Helical minibinder variants against the transcriptional repressor SdpR

A phenylalanine near the amino terminus of SdpR, a bacterial transcriptional repressor, marked one end of a hydrophobic surface bordered by charged side chains. The starting design, a 77-residue minibinder, laid its first helix along this surface, with its second and third helices reaching the flanks.

Target sequence: MGDQLSQTFAALADPTRRAMLARLAEGRANVSELAEPFLDRMSLPAVTKHVQVLERAGLVVKTREAQRRPCELNPEAFERIDAWMAIYRAQMEESLDRLDAYLKSKQGSKNKRGPKSVEAPSSMPKPAKKKKKTQPKREQDGRKK

Starting binder sequence: SEKLTVRRRILMIAWFAFLSQSGSNPSKETIKSFLDFVESMEKEVSKFSPESEEAKELLRLARFMKSQAEERLEAAQ

Predicted structure:
């Protein structure tokens, strides 16, 4: 769990990769379409490398359409990450409610330190050898007669 | 909506990446890049119906993230 999350967070520490994901949230796109906003400052192969990082993190998959093979978001990866974040999200929702109440009572623009800051969880994953590829040998005696 | 759920998930992951990237001392450039991303996301979410509860919730989440990042930008001056 931790090493996979670390790869995901590292993949989104880059602003180019964040922009690519935001574009894919609108729909599928091939690499040429993803590259268009960046061609003034990076080559198409460099964009392809960013896409490969997103694929290795499991956030993006390539479809098997024709020869263009557009990229799309991998919903299963986001669901797993969402589950991990659920505890933290409950804390954020509480802070959002306090911020909304604070802003209504103060009419904004005042110096406000409404809800207290939220920090990264101290159990944030560390890079380590993460492969415990346990084959699912369900040790329920599958020996039928 | 599916599109709003996906945008919320991307925003949340970007938020955690931002929090983990520089500990408690991100660079001004990192903070501004994150703020730009959140604002871009707000523009896309604002294209949905103003009555959408899902869109309202996502905009509230974005507002919270901007407030937290702006606090860090102040400290980085």
């Amino acid at each position: 769990m931790g090493d996979q999350l670390s790869q995901t967070f590292a993949a989104l520490a880059d602003p180019t990769r964040r922009a690519m994901l935001a574009r894919l949230a609108e729909g599928r796109a091939n690499v040429s379409e993803l590259a268009e906003p960046f061609l003034d400052r990076m080559s198409l192969p460099a964009v392809t490398k960013h896409v490969q990082v997103l694929e290795r993190a499991g956030l993006v998959v390539k479809t098997r359409e024709a020869q263009r093979r557009p990229c799309e978001l991998n919903p299963e990866a986001f669901e797993r990450i969402d589950a991990w974040m659920a505890i933290y999200r409950a804390q954020m929702e509480e802070s959002l409610d306090r911020l909304d109440a604070y802003l209504k009572s103060k009419q904004g623009s005042k110096n406000k330190r409404g809800p207290k800051s939220v920090e990264a969880p101290s159990s944030m994953p560390k890079p380590a050898k993460k492969k415990k590829k346990t084959q699912p040998k369900r040790e329920q005696d599958g020996r039928k007669k | 909506s599916e599109k709003l759920t996906v945008r919320r998930r991307i925003l949340m992951i970007a938020w955690f990446a931002f929090l983990s990237q520089s500990g408690s001392n991100p660079s001004k450039e990192t903070i501004k890049s994150f703020l730009d991303f959140v604002e871009s996301m707000e523009k896309e979410v604002s294209k949905f119906s103003p009555e959408s509860e899902e869109a309202k919730e996502l905009l509230r989440l974005a507002r919270f993230m901007k407030s937290q990042a702006e606090e860090r930008l102040e400290a980085a001056q």

All structures were modeled, and every outcome was a prediction from those models, never a measurement. Each variant carried one or more swaps in the binder and was compared with the parent, the best design up to that point.

Predicted affinity following p.Ala17Gln decreased against the parent. Binder Ala17, in the first helix, had rested on target Phe9 and Leu12, and the variant could not be placed with confidence. A longer, polar side chain probably fitted poorly against this close hydrophobic patch.

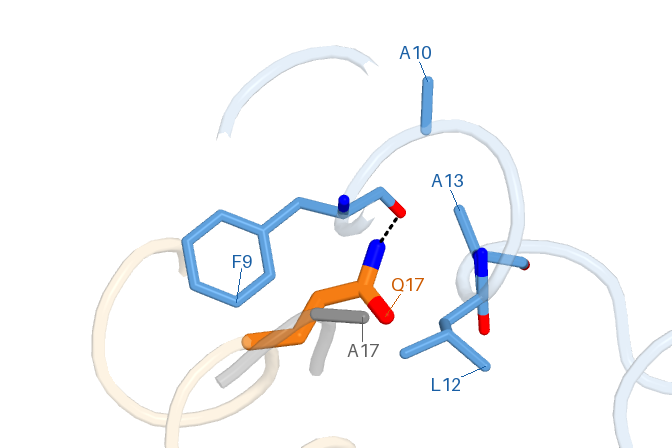
The p.Ala17Gln swap by target Phe9 and Leu12, with the old side chain gray, the new one orange and target residues blue. Dashes in these pictures mark polar contacts in a single prediction; the text goes by what most predictions agree on, which may be fewer bonds.

Binding by p.Met12Gln + p.Gln21Lys was predicted to trail that of the parent. In the first helix, Met12 had packed on target Met85, Arg89 and Met92, and Gln21 on target Ala13. No reliable complex emerged. Either a polar amide between methionines or a new charge beside an alanine could have been responsible.

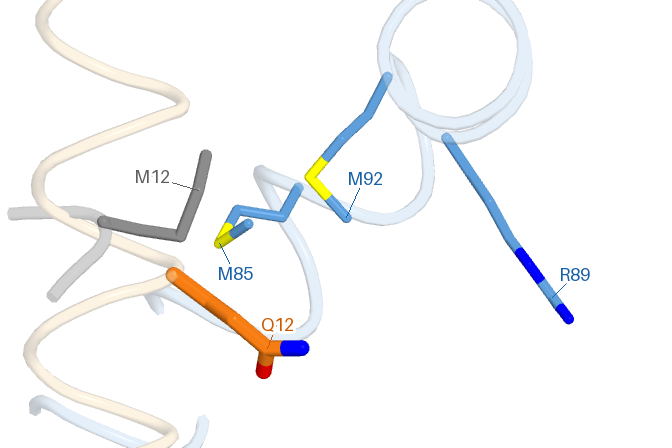
The p.Met12Gln swap by target Met85, Arg89 and Met92.

Relative to the parent, p.Val6Leu + p.Ser20Ala weakened the modeled association. Binder Val6 had packed on target Ala25, while Ser20, further along the same helix, only grazed target Phe9 and Met124. The variant's position was uncertain, and the old contacts did not explain why such mild swaps cost anything.

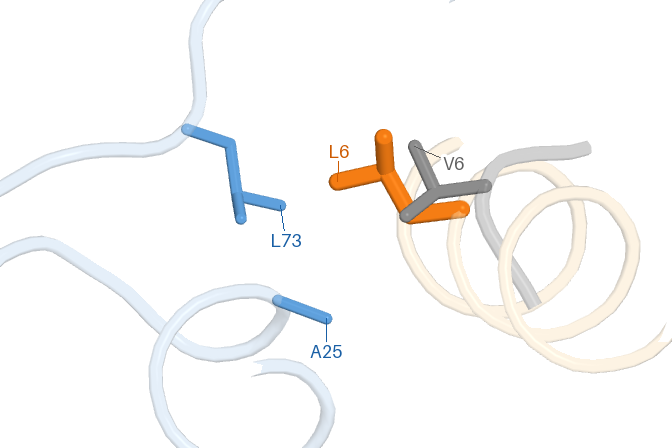
The p.Val6Leu swap by target Ala25 and Leu73.

Computed affinity after p.Phe16Thr + p.Phe37Tyr fell below the parent's. Binder Phe16 had sat among target Phe9, Trp84, Met85, Tyr88 and Met124, and Phe37, in the second helix, lay against target Arg18. The model did not settle on a bound arrangement. Threonine seemed too small to fill the aromatic cluster, though the hydroxyl added at 37 may also have mattered.

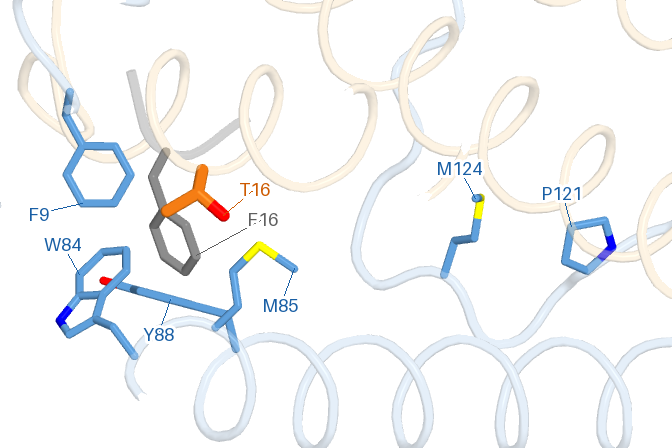
The p.Phe16Thr swap by target Phe9, Trp84, Met85 and Tyr88.

Predicted binding by p.Ser24Asp + p.Glu44Arg surpassed that of the parent. Binder Glu44, in the second helix, had been close to the like charge of target Glu26, and Arg44 formed a salt bridge with it. Loop position 24 made no lasting contact before or after, and binder Arg9 stopped packing on target Glu79. Turning repulsion into attraction was the likeliest explanation, although neither swap was tried alone. Both were carried into the new parent.

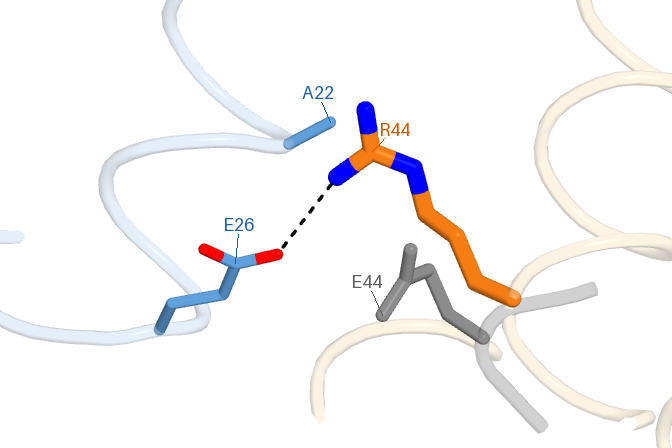
The p.Glu44Arg swap by target Ala22 and Glu26.

Compared with this parent, p.Arg8Lys + p.Phe37Val greatly weakened the predicted association. Binder Arg8 had been near target Arg89, and lysine preserved that like charge. Valine removed the ring that had lain against target Arg18, a pairing that can offer cation–π attraction. Losing the ring was a plausible cause, but no trustworthy placement was obtained and the swaps were not separated.

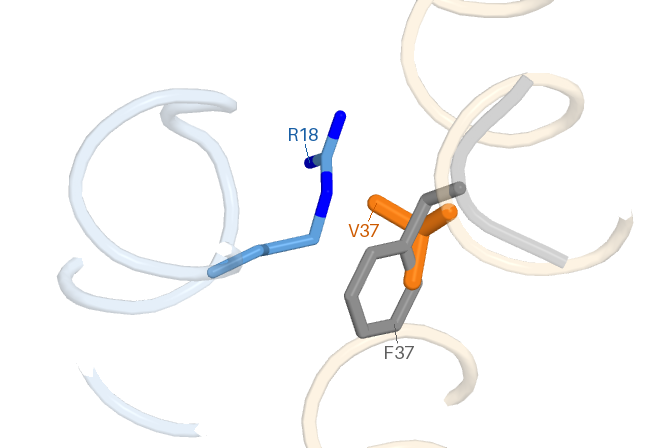
The p.Phe37Val swap by target Arg18, with the variant overlaid on the earlier design's pose.

Modeled affinity following p.Phe16Met + p.Phe37Tyr dropped far below the parent's, with no dependable docking. Methionine kept position 16 hydrophobic but lacked the flat ring that had met target Phe9, Trp84, Met85 and Tyr88. Both variants replacing binder Phe16 also put tyrosine at 37, where phenylalanine had met target Arg18, so either position could have accounted for their losses.

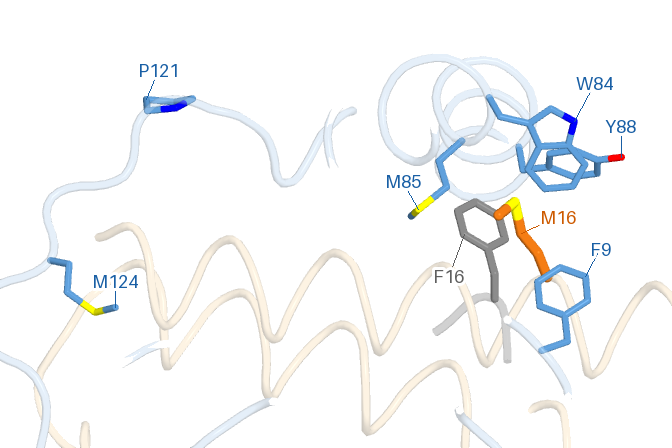
The p.Phe16Met swap by target Phe9, Trp84, Met85 and Tyr88.

Binding by p.Gln21Ile + p.Arg60Asn was computed to trail the parent's by a wide margin. Binder Gln21 had touched target Ala13. Arg60, in the third helix, had packed on target Leu96 and formed salt bridges with Asp97 and Asp100. The variant's binding mode was unresolved. Short, neutral asparagine could not supply those bridges, though the branched isoleucine may have contributed too.

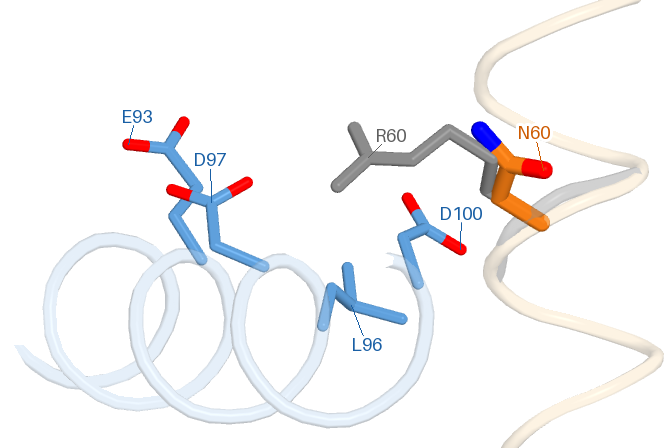
The p.Arg60Asn swap by target Glu93, Leu96, Asp97 and Asp100, with the variant overlaid on the earlier design's pose.

Relative to the parent, p.Ile13Met strengthened the predicted association. Binder Ile13, midway along the first helix, had packed on target Phe9, Leu12, Phe78 and Ile81. Methionine kept the latter pair and reached target Leu59 in place of the former, suggesting that a longer, unbranched chain suited this pocket. Elsewhere, binder Arg60 gained a salt bridge with target Glu93, and Arg9 stopped packing on target Asp82. Met13 joined the parent.

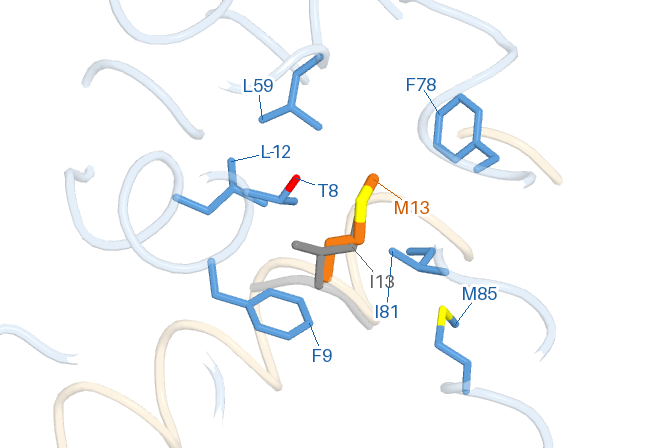
The p.Ile13Met swap by target Phe9, Leu12, Leu59, Phe78 and Ile81.

Expected affinity after p.Leu61Asn + p.Phe64Asn decreased sharply against the parent. Both third-helix residues had packed on target Met92, and Phe64 also covered target Ser95 and Leu96. The complex could no longer be modeled convincingly. Small amides presumably made poor partners for this nonpolar surface, though the share of each was unknown.

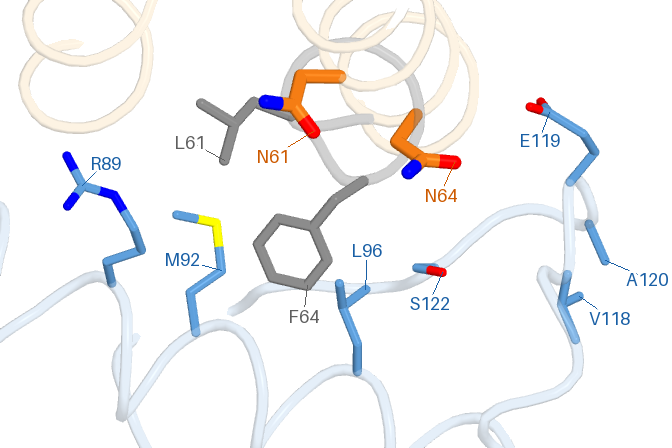
The p.Leu61Asn + p.Phe64Asn swaps by target Met92, Leu96 and Val118.

Predicted binding by p.Met12Leu + p.Arg63Lys fell short of the parent's. Leu12 packed on target Met85 and Met92 just as methionine had. In the third helix, however, Lys63 did not hold the salt bridge that arginine had made with target Asp100. New contacts, including binder Trp15 on target Met92 and a hydrogen bond from Lys3 to the backbone of target Glu26, did not compensate. The lost bridge was the clearest suspect, although a poorer leucine fit remained possible.

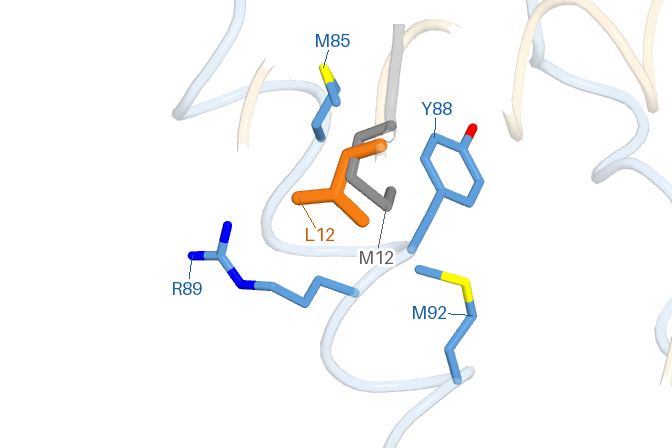
The p.Met12Leu swap by target Met85, Tyr88, Arg89 and Met92.

Compared with the parent, p.Ile10Leu left the modeled association about the same. Both side chains packed on target Leu21 from the first helix, consistent with their equal size and similar hydrophobicity. The parent kept Ile10.

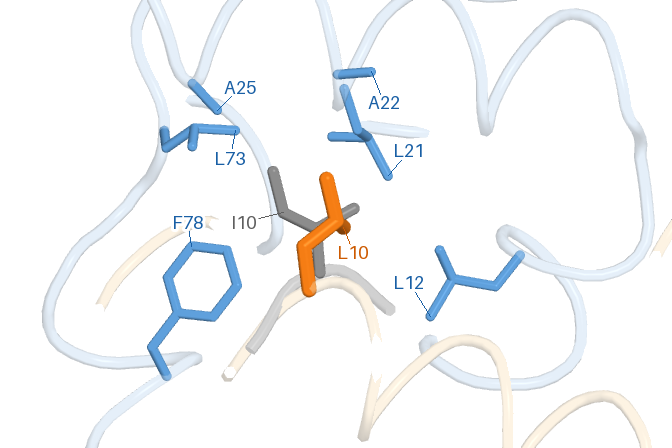
The p.Ile10Leu swap by target Leu21, Leu73 and Phe78.

Predicted affinity following p.Val6Leu + p.Arg9Gln increased over the parent's. Where Val6 had touched target Ala25, the longer leucine reached target Leu73 and Phe78. Gln9 stayed on target Phe78 and exchanged arginine's salt bridge with target Asp82 for packing and a hydrogen bond. Binder Met13 and Trp15 picked up target Met85 and Met92, respectively, while Phe16 lost target Trp84 and Arg60 lost target Glu93. Fuller packing around Phe78 may have helped, but Leu6 had earlier fared worse alongside Ala20 in a different parent, so it could not be credited alone. Both swaps were carried forward.

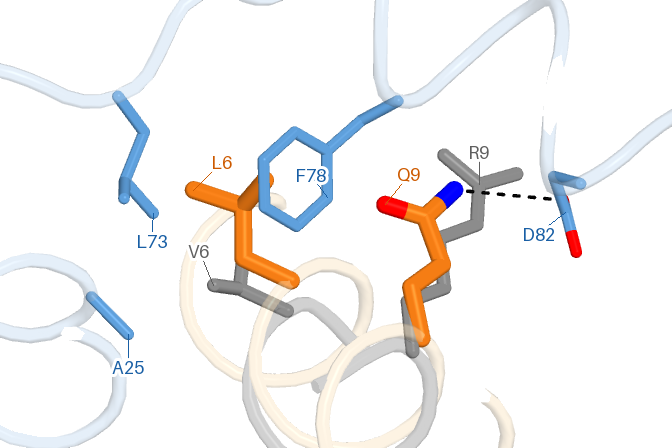
The p.Val6Leu + p.Arg9Gln swaps by target Ala25, Leu73, Phe78 and Asp82.

Binding by p.Ile10Leu, now on this updated background, was predicted to trail that of the parent. Either residue packed on target Leu21 and Phe78, so the local contacts did not explain the decline. Further away, binder Arg60 lost its bridge to target Asp100 and Phe16 regained target Trp84. The effect of this swap appeared to depend on its neighbors.

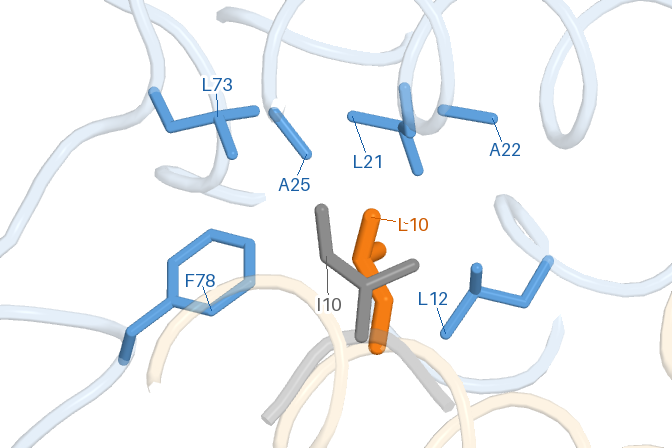
The p.Ile10Leu swap by target Leu12, Leu21, Leu73 and Phe78.

Relative to the parent, p.Ser22Tyr + p.Ala69Leu weakened the computed association severely. Neither original residue had a persistent target contact. Tyr22, at the end of the first helix, merely brushed target Ala13, and Leu69, in the third, made no steady contact, while binder Phe34 gained packing on target Arg18. These contacts did not account for the loss; the bulkier side chains may have disturbed the binder's own fold.

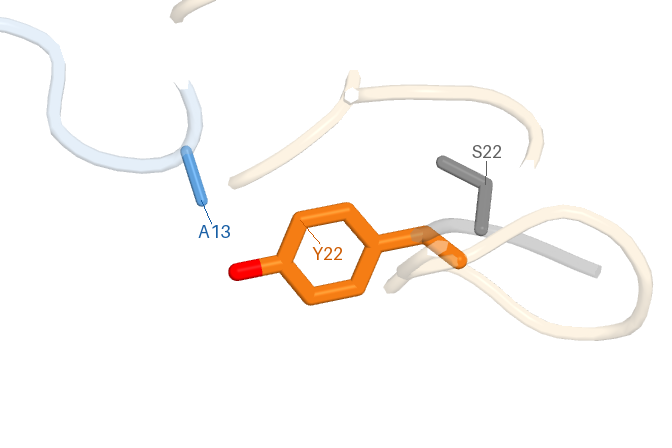
The p.Ser22Tyr swap by target Ala13.

Predicted affinity following p.Ser20Gln stayed near the parent's. Binder Ser20 had packed on target Pro127. Glutamine kept that contact, added target Phe9 and Met124, and hydrogen-bonded to the backbone of target Pro125. Binder Phe16 regained target Trp84, but Glu57 lost a salt bridge with target Arg89. That loss may have offset the gains, many of which involved a probably flexible target loop. Ser20 was retained.

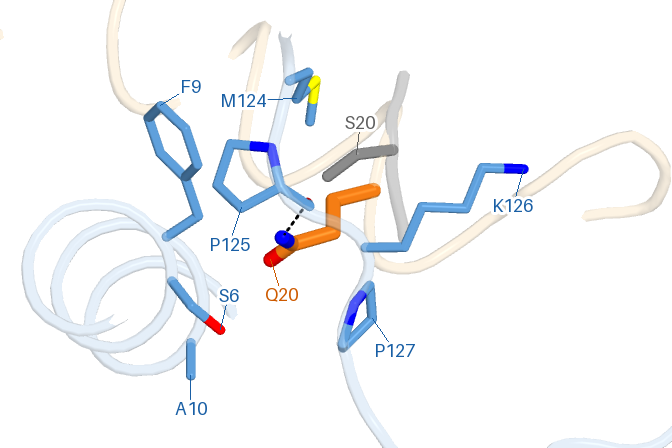
The p.Ser20Gln swap by target Phe9, Met124, Pro125 and Pro127.

The best design overall carried p.Val6Leu + p.Arg9Gln + p.Ile13Met + p.Ser24Asp + p.Glu44Arg. It was predicted to bind far better than the starting design, with a confidently modeled interface.

Final binder sequence: SEKLTLRRQILMMAWFAFLSQSGDNPSKETIKSFLDFVESMEKRVSKFSPESEEAKELLRLARFMKSQAEERLEAAQ

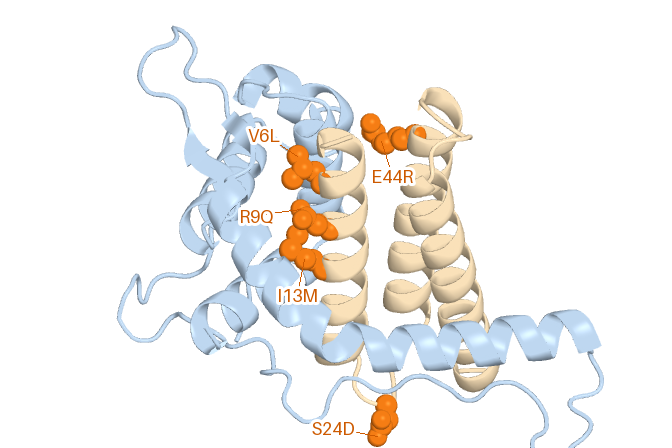
The final complex, with the target pale blue, the binder pale orange and side chains that differ from the start as orange spheres.

The predictions favored a hydrophobic face on the binder's first helix: leucine at 6 and isoleucine at 10 near target Phe78, methionine at 12 against target Met85 and Met92, methionine at 13 by target Phe78 and Ile81, phenylalanine at 16 by target Phe9 and Tyr88, and a small alanine at 17. Glutamine at 9 served as a polar partner for target Asp82. On the flanks, they favored binder Phe37 against target Arg18, Leu61 and Phe64 over target Met92, and arginines at 44, facing target Glu26, and at 60 and 63, facing the target's Asp97 and Asp100 patch. They disfavored polar replacements in the hydrophobic face, loss of the phenylalanine rings or third-helix arginines, an acid opposite target Glu26, and added bulk at binder positions 22 and 69. Apart from positions 10, 13 and 17, these preferences rested on paired swaps and were correspondingly less certain.